Interviewer: A leucine on one of the target's helices sits at the heart of this site, met by two helices of a 76-residue minibinder. The target is a DUF2116 family Zn-ribbon domain-containing protein from Flavobacteriales, possibly just one domain of it.

The target sequence is MKNCLQCGQRLFGRRDKKFCNDFCRNTFNNQLNKENVEVIRITNNKLKKNHKILRNLIETNKETVTRTELELLGFDFNLVTSFDLNDGKIYRRVYDYVLQQNEDNNLSLKQIQ

The starting binder is DEEIIEEARELFEEFKIYLAKEDDESFEKAEEALVEMKRKIEKLSSRRRKILQKFLRKLVYFYIKKLAEFEKRKSQ

The predicted pose of the binder on its target:
Amino acid sequence: MKNCLQCGQRLFGRRDKKFCNDFCRNTFNNQLNKENVEVIRITNNKLKKNHKILRNLIETNKETVTRTELELLGFDFNLVTSFDLNDGKIYRRVYDYVLQQNEDNNLSLKQIQ
Amino acid sequence: DEEIIEEARELFEEFKIYLAKEDDESFEKAEEALVEMKRKIEKLSSRRRKILQKFLRKLVYFYIKKLAEFEKRKSQ
Repeated sequence: MKNCLQCGQRLFGRRDKKFCNDFCRNTFNNQLNKENVEVIRITNNKLKKNHKILRNLIETNKETVTRTELELLGFDFNLVTSFDLNDGKIYRRVYDYVLQQNEDNNLSLKQIQ
Repeated sequence: DEEIIEEARELFEEFKIYLAKEDDESFEKAEEALVEMKRKIEKLSSRRRKILQKFLRKLVYFYIKKLAEFEKRKSQ
């Protein structure tokens, strides 16, 4: 037997019934939409933080950086706008900045205009 | 939280001592102190953690600048 996806009460009637009433359905759908928007917001905030880190490094004329330095600053290597493997080298882009990985702990940073 | 903050403060004092020496080994030890500070700070309550994480990021930028200056002098 099925239970209401929102309140947990037992459902009677059609096999495709998912909610006991319109209130439960609307509440469930409103919560689901809020959760989806929150995931996007969290990811965007992380991308913004990554971008700010790279911007600050460029503003100090830093053209190379280590993985340890980026990790200490809070850079998240999994959150980039693009990832490419080209000529055996890894390139990570965060909007207008590119990190080229030269070695495990050596990266080149540049801004693309 | 207070014991963790005192441990982080001790690491900060070590960091300053190592950074002032300006040699390869001391820069490595300064970085290790920053890594340990990060680990300690991550254990704090969210309010104190946020404040000290901001401070740590400033220290990391300062460390990066000092190391770059040292490496430039070595290569001349």

How do they fit together?

Designer: Every structure and binding outcome here is computed, and nothing is measured. That leucine is target L72, and the binder's L34, V35 and K38 rest against it from helix 2. Binder E31 touches target T68, close to the like charge of target E69. From helix 3, binder R57 meets target L73, V60 spans target L72 and L73, and I64 lies against target K62 and E69. Binder Y61 hydrogen-bonds to target N56 and nestles among N56, L57 and L73. Each trial mutates the best design so far, called the parent.

Interviewer: What does K16L+E31I do?

Designer: It is predicted to be harmless, with no real gain, so the parent stays. Binder position 16, in helix 1, has no lasting contact either way. I31 removes the acid near target E69, keeps target T68 and adds L72. That looks favorable, and the contacts don't explain the lack of benefit.

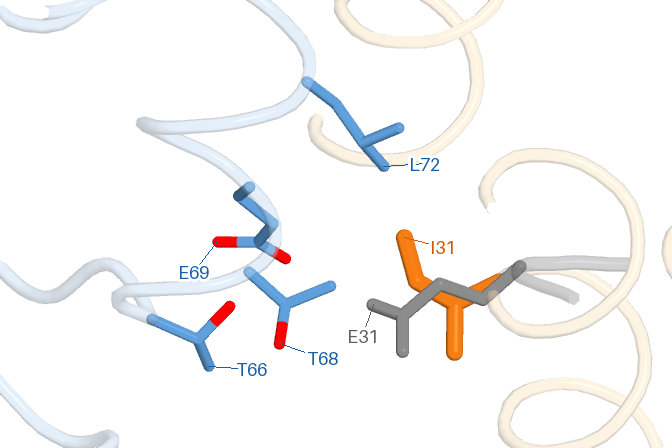
Binder E31I is shown beside target T66, T68, E69 and L72, with the old side chain gray, the new one orange and target residues blue. Only one of the repeated predictions is pictured each time, with dashes for its possible hydrogen bonds; some don't hold up in repeat predictions, and the text doesn't count them.

Interviewer: How about Y61R+Y63W?

Designer: That pair is predicted to be very harmful. The binder no longer has a reliable placement, so its new contacts are unknown. Arginine puts a flexible, charged chain where a ring meets target L57 and L73, while tryptophan enlarges a residue that only grazes target E69. Either could be responsible.

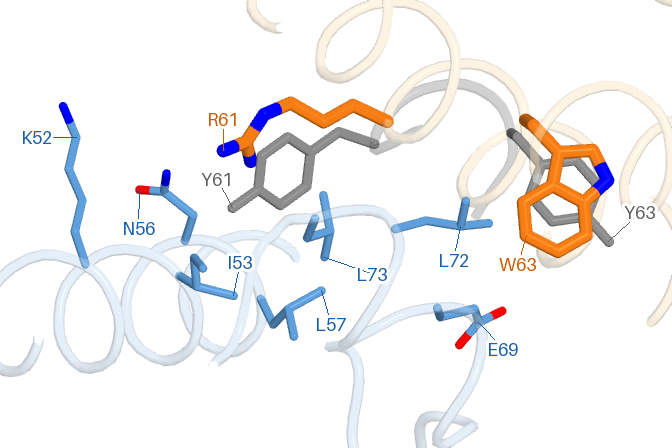
Binder Y61R+Y63W is shown with target N56, L57, E69 and L73.

Interviewer: And Y61L alone?

Designer: It is predicted to weaken binding greatly, leaving the docking uncertain. Leucine is hydrophobic, but lacks both the hydroxyl that bonds to target N56 and the broad ring that covers L57 and L73. Hydrophobicity alone appears insufficient here.

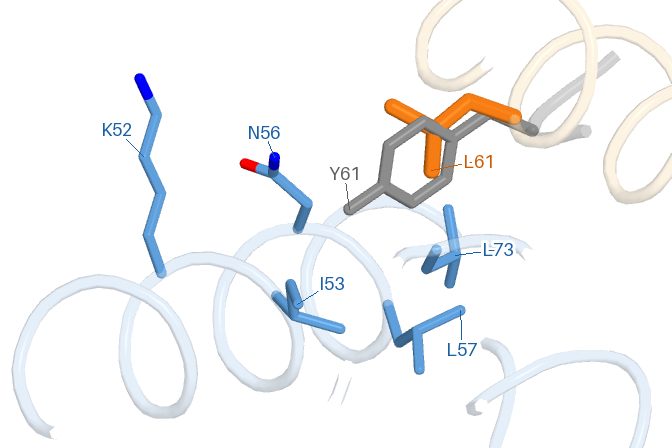
Binder Y61L appears among target I53, N56, L57 and L73.

Interviewer: What happens with V60W+I64R?

Designer: The modelled interface deteriorates severely, and no dependable arrangement emerges. Binder V60 already touches target L72 and L73, so tryptophan may not fit. At binder position 64, arginine could pair with target E69, but would also bring positive charge toward target K62. The trial doesn't separate these effects.

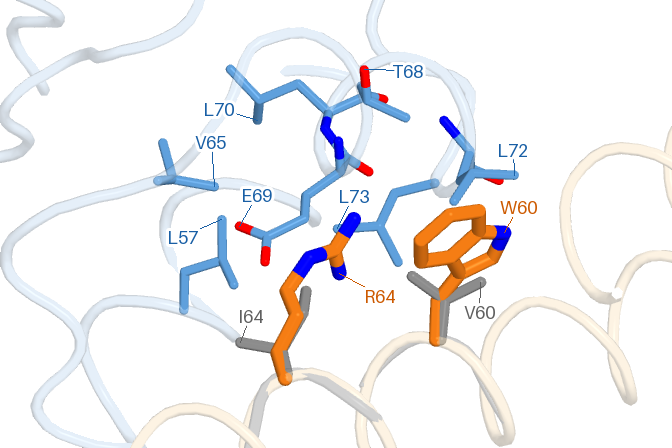
Binder V60W+I64R is laid onto the earlier design's pose, near target L57, E69, L72 and L73.

Interviewer: What about Y61A+Y63K?

Designer: It is expected to hurt badly, with the binder's position unresolved. Alanine strips away the ring that meets target N56, L57 and L73, a plausible cause given Y61L. Lysine at binder position 63 might attract target E69, but any such attraction fails to rescue the pair.

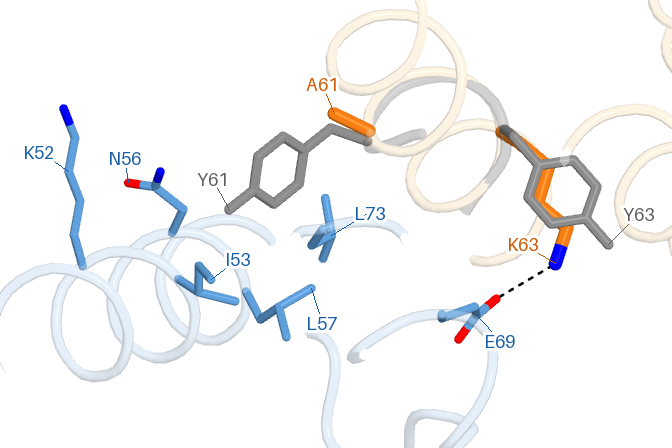
Binder Y61A+Y63K is drawn with target N56, L57, E69 and L73.

Interviewer: How does R57L+V60F fare?

Designer: These mutations are predicted to weaken binding sharply, and there is no trustworthy complex to inspect. Both original residues touch target L73, so more hydrophobic replacements might seem suitable. However, phenylalanine may crowd the target's leucine pair, and leucine has less reach than the arginine it replaces.

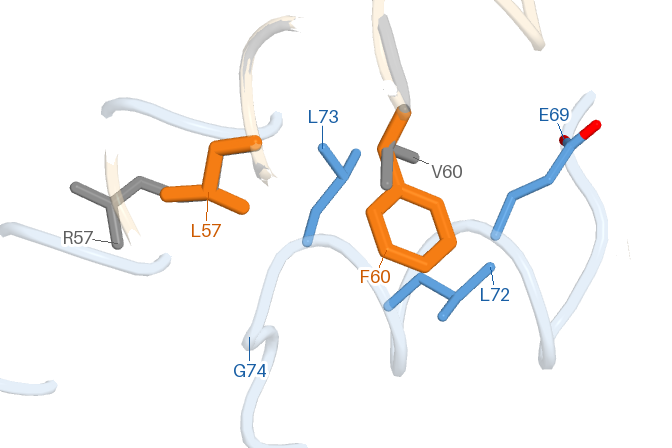
Binder R57L+V60F is overlaid on the earlier design's pose, beside target E69, L72, L73 and G74.

Interviewer: And K38E+I64M?

Designer: This is predicted to be very harmful, leaving no settled binding mode. Binder K38 probably uses its hydrocarbon stem against target L72, and glutamate shortens that stem while reversing the charge. Methionine replaces a branched side chain against target K62 and E69 with a more flexible one. Their separate costs are unknown.

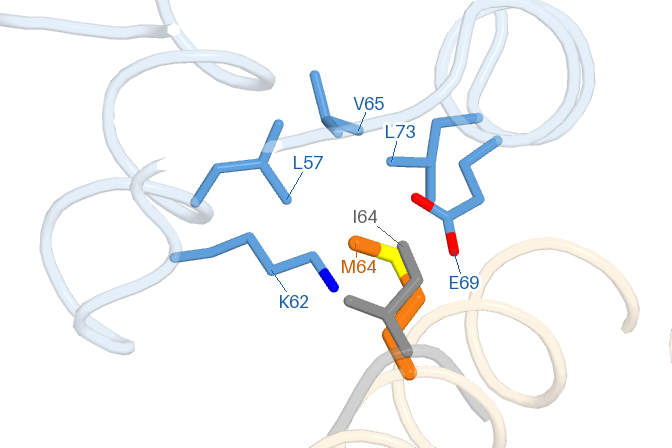
Binder I64M is shown near target L57, K62, E69 and L73.

Interviewer: What does K38A do by itself?

Designer: It is expected to hurt, though less drastically than that pair. The placement again becomes uncertain. Alanine removes most of the side chain lying against target L72, which suggests that this lysine provides useful packing even without a salt bridge.

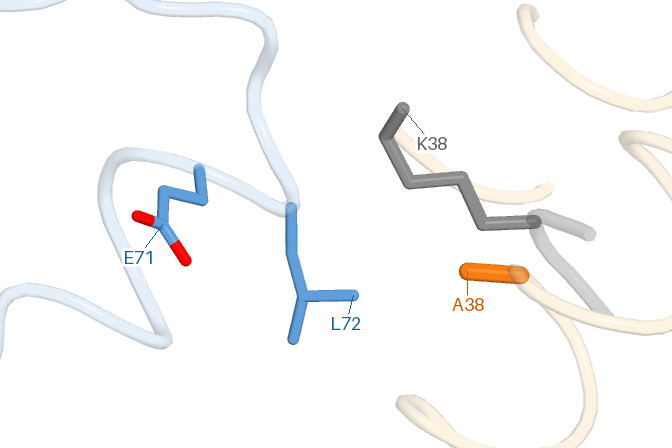
Binder K38A appears beside target E71 and L72.

Interviewer: What comes of E31A+Y63W?

Designer: Binding is predicted to weaken greatly, with no clear docking geometry. Alanine removes the charge near target E69, but may also sacrifice packing against target T68. Tryptophan may be too bulky where binder Y63 skims the surface, although neither mutation is isolated.

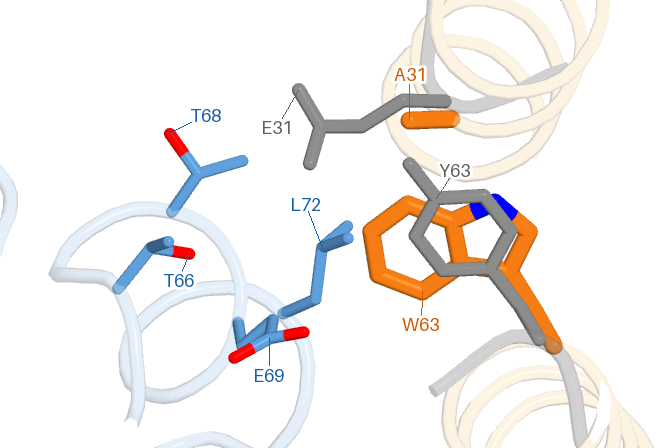
Binder E31A+Y63W is drawn with target T66, T68, E69 and L72.

Interviewer: How about V60A?

Designer: It is predicted to strengthen binding, and becomes the parent. Alanine touches target L72 and L73 just as valine does, so the contacts alone don't explain the gain. A smaller side chain may let helix 3 settle more comfortably against them, and alanine also favors helices. A tight space would fit the earlier results with tryptophan and phenylalanine.

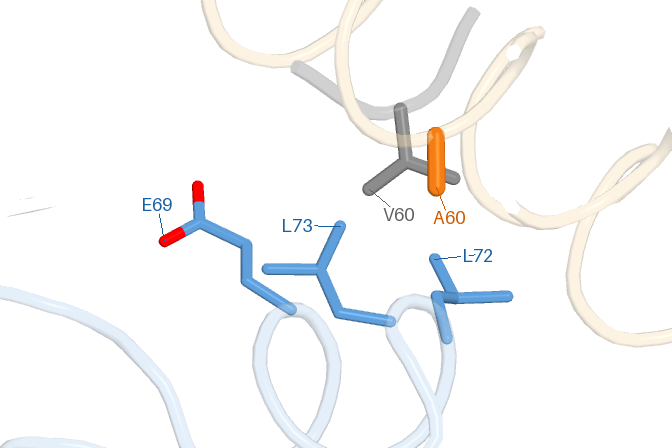
Binder V60A is shown against target E69, L72 and L73.

Interviewer: From that parent, what does R57E+A60M do?

Designer: The modelled interface deteriorates sharply, and the binder has no reliable seat. Methionine returns bulk to the spot facing target L72 and L73, which may crowd it. Glutamate also shortens and reverses the charge of the side chain resting on target L73, so the blame could be shared.

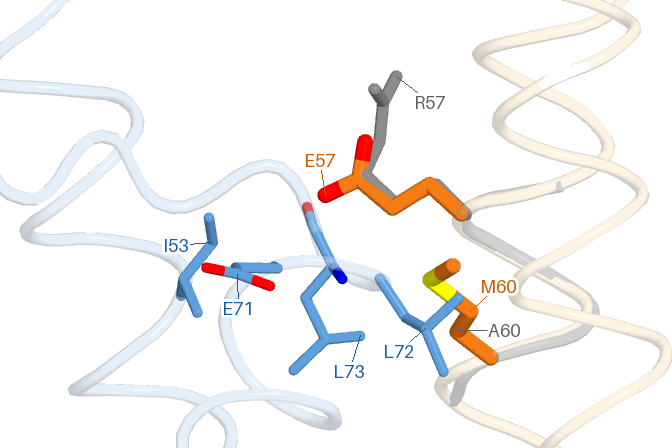
Binder R57E+A60M is laid onto the earlier design's pose, with target I53, E71, L72 and L73.

Interviewer: And E32Q+Y61W?

Designer: This pair is predicted to be helpful, and both mutations carry forward. Binder position 32 makes no persistent contact before or after. In the parent, Y61 touches target N56 and L73. W61 gives up the hydrogen bond to N56, but keeps both packing partners and reaches target I53 and L57. The broader ring probably covers this hydrophobic patch better, though E32Q may contribute.

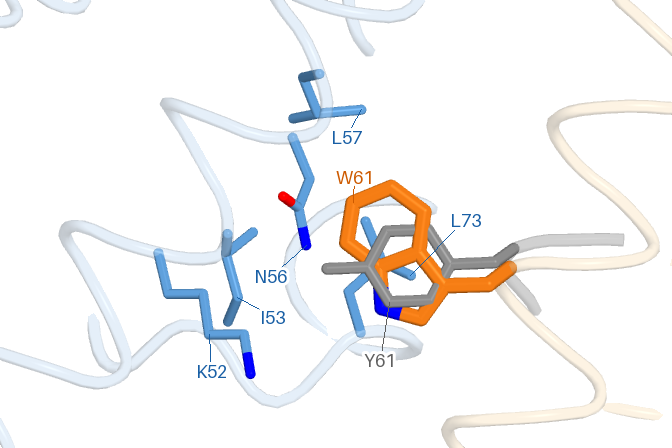
Binder Y61W appears among target I53, N56, L57 and L73.

Interviewer: What happens with V35L?

Designer: It is predicted to be harmful, so valine stays. Binder V35 touches target L72, whereas leucine meets target T68 instead. The longer side chain seems to trade a well-matched hydrophobic partner for a more polar one.

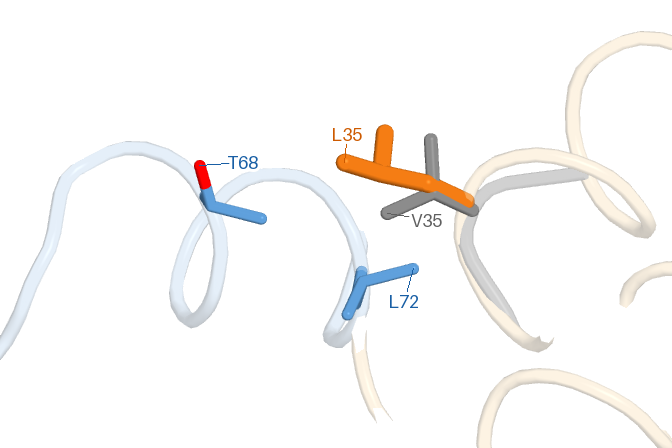
Binder V35L is shown beside target T68 and L72.

Interviewer: How does E31I+Q53G fare?

Designer: The modelled interface improves, making this the new parent. I31 removes the like-charge pairing and lies against target T68, E69 and L72. Binder position 53, in helix 3, has no lasting contact as either residue. Elsewhere, binder Y63 settles against target E69 and binder E71 forms a salt bridge with target K62, while binder I64 leaves K62. Replacing repulsion with packing is a plausible reason, but E31I brings no gain alongside K16L, so the changed parent or Q53G may matter.

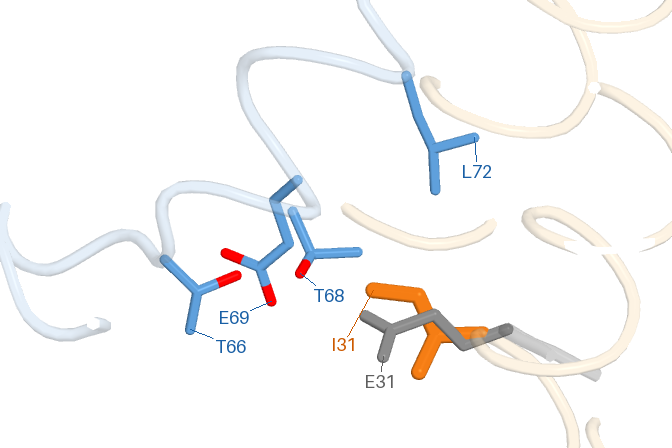
Binder E31I is drawn with target T66, T68, E69 and L72.

Interviewer: What about Y63H+E71W?

Designer: It is expected to hurt greatly. Binder position 63 loses its packing against target E69, and position 71 loses its salt bridge to target K62. Neither replacement keeps a stable contact. Histidine may have too little reach, and tryptophan cannot supply the negative charge.

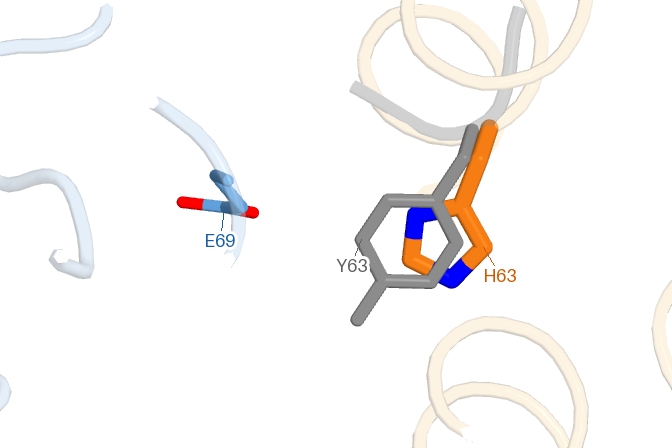
Binder Y63H appears beside target E69.

Interviewer: And A60V+W61Y?

Designer: Restoring those starting residues is predicted to weaken binding. V60 still meets the target's leucine pair, and Y61 regains the hydrogen bond to target N56 but loses I53. Binder I31 leaves target E69, binder I64 trades target L73 for K62, and the salt bridge disappears. The alanine and tryptophan together seem to seat the binder in a way that outweighs the hydrogen bond.

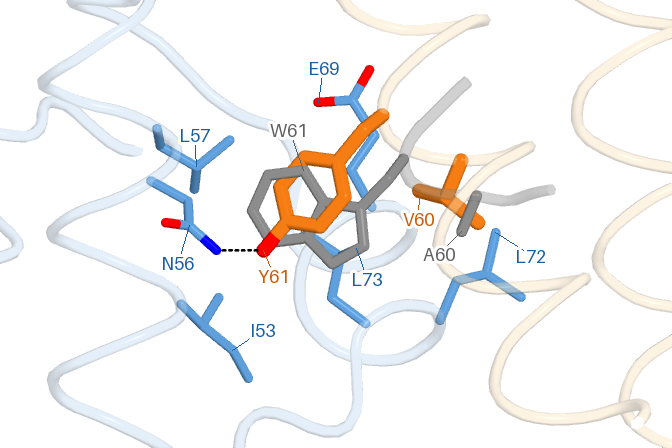
Binder A60V+W61Y is shown with target I53, N56, L57, L72 and L73.

Interviewer: What does R57W+A60F do?

Designer: It is predicted to be very harmful, with no credible placement left. Binder R57 and A60 both rest on target L73, and aromatic rings there may hold the helix away. That fits the other bulky replacements at position 60, though each comes with a second mutation.

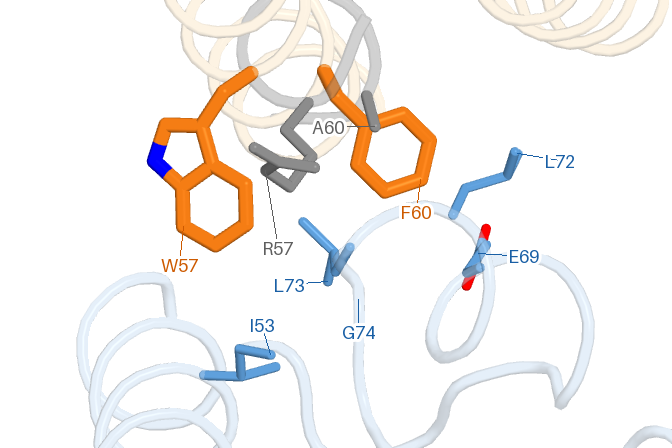
Binder R57W+A60F is drawn near target I53, E69, L72 and L73.

Interviewer: How about Y63N+A68D?

Designer: The modelled interface deteriorates greatly, and the parent stands. Asparagine loses the tyrosine's contact with target E69. Binder A68 only brushes target T60 and K62, and aspartate merely grazes T60 without pairing with the lysine. Binder I64 regains target K62, but the salt bridge goes, and binder I31 loses target T68 and E69. The disturbance thus seems to spread across both contacting helices.

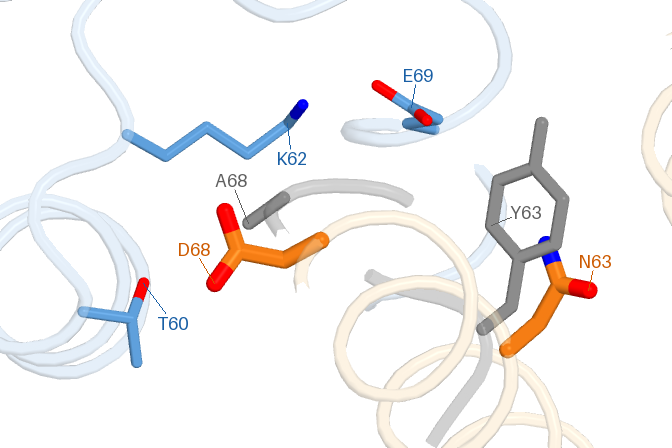
Binder Y63N+A68D appears with target T60, K62 and E69.

Interviewer: Which design comes out best overall?

Designer: The one carrying E31I+E32Q+Q53G+V60A+Y61W. Together these mutations are predicted to strengthen binding greatly over the start, and the interface is modelled with confidence.

Its sequence is DEEIIEEARELFEEFKIYLAKEDDESFEKAIQALVEMKRKIEKLSSRRRKILGKFLRKLAWFYIKKLAEFEKRKSQ

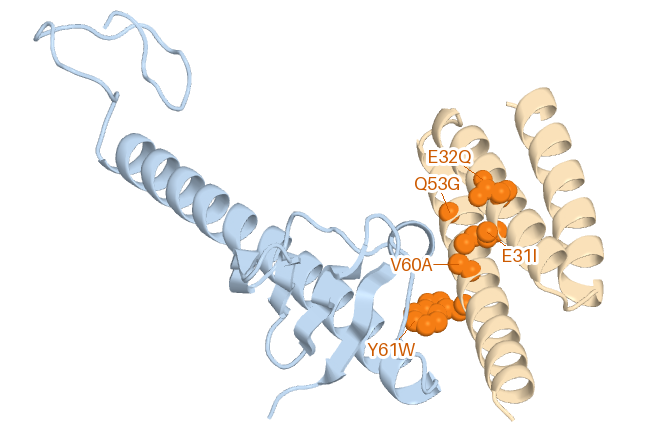
The whole final complex shows the target in pale blue and the binder in pale orange, with side chains that differ from the start as orange spheres.

Interviewer: So what does this target want from a binder?

Designer: The predictions favor a close fit around target L72 and L73, with a small alanine at binder position 60 and a broad aromatic at 61, where tryptophan also covers target I53, N56 and L57. Binder L34 and the long stems of K38 and R57 surround the leucine pair. Around target E69, the favored design uses hydrophobic packing from binder I31, Y63 and I64, while its acidic E71 pairs with target K62. Binder Q32 and G53 have no separately established role.

The predictions argue against leucine at binder positions 35 or 61, and against trimming K38 to alanine. Less directly, since the evidence comes from paired mutations, they also disfavor bulk at binder position 60 and the tested replacements of R57, Y63, I64 and E71.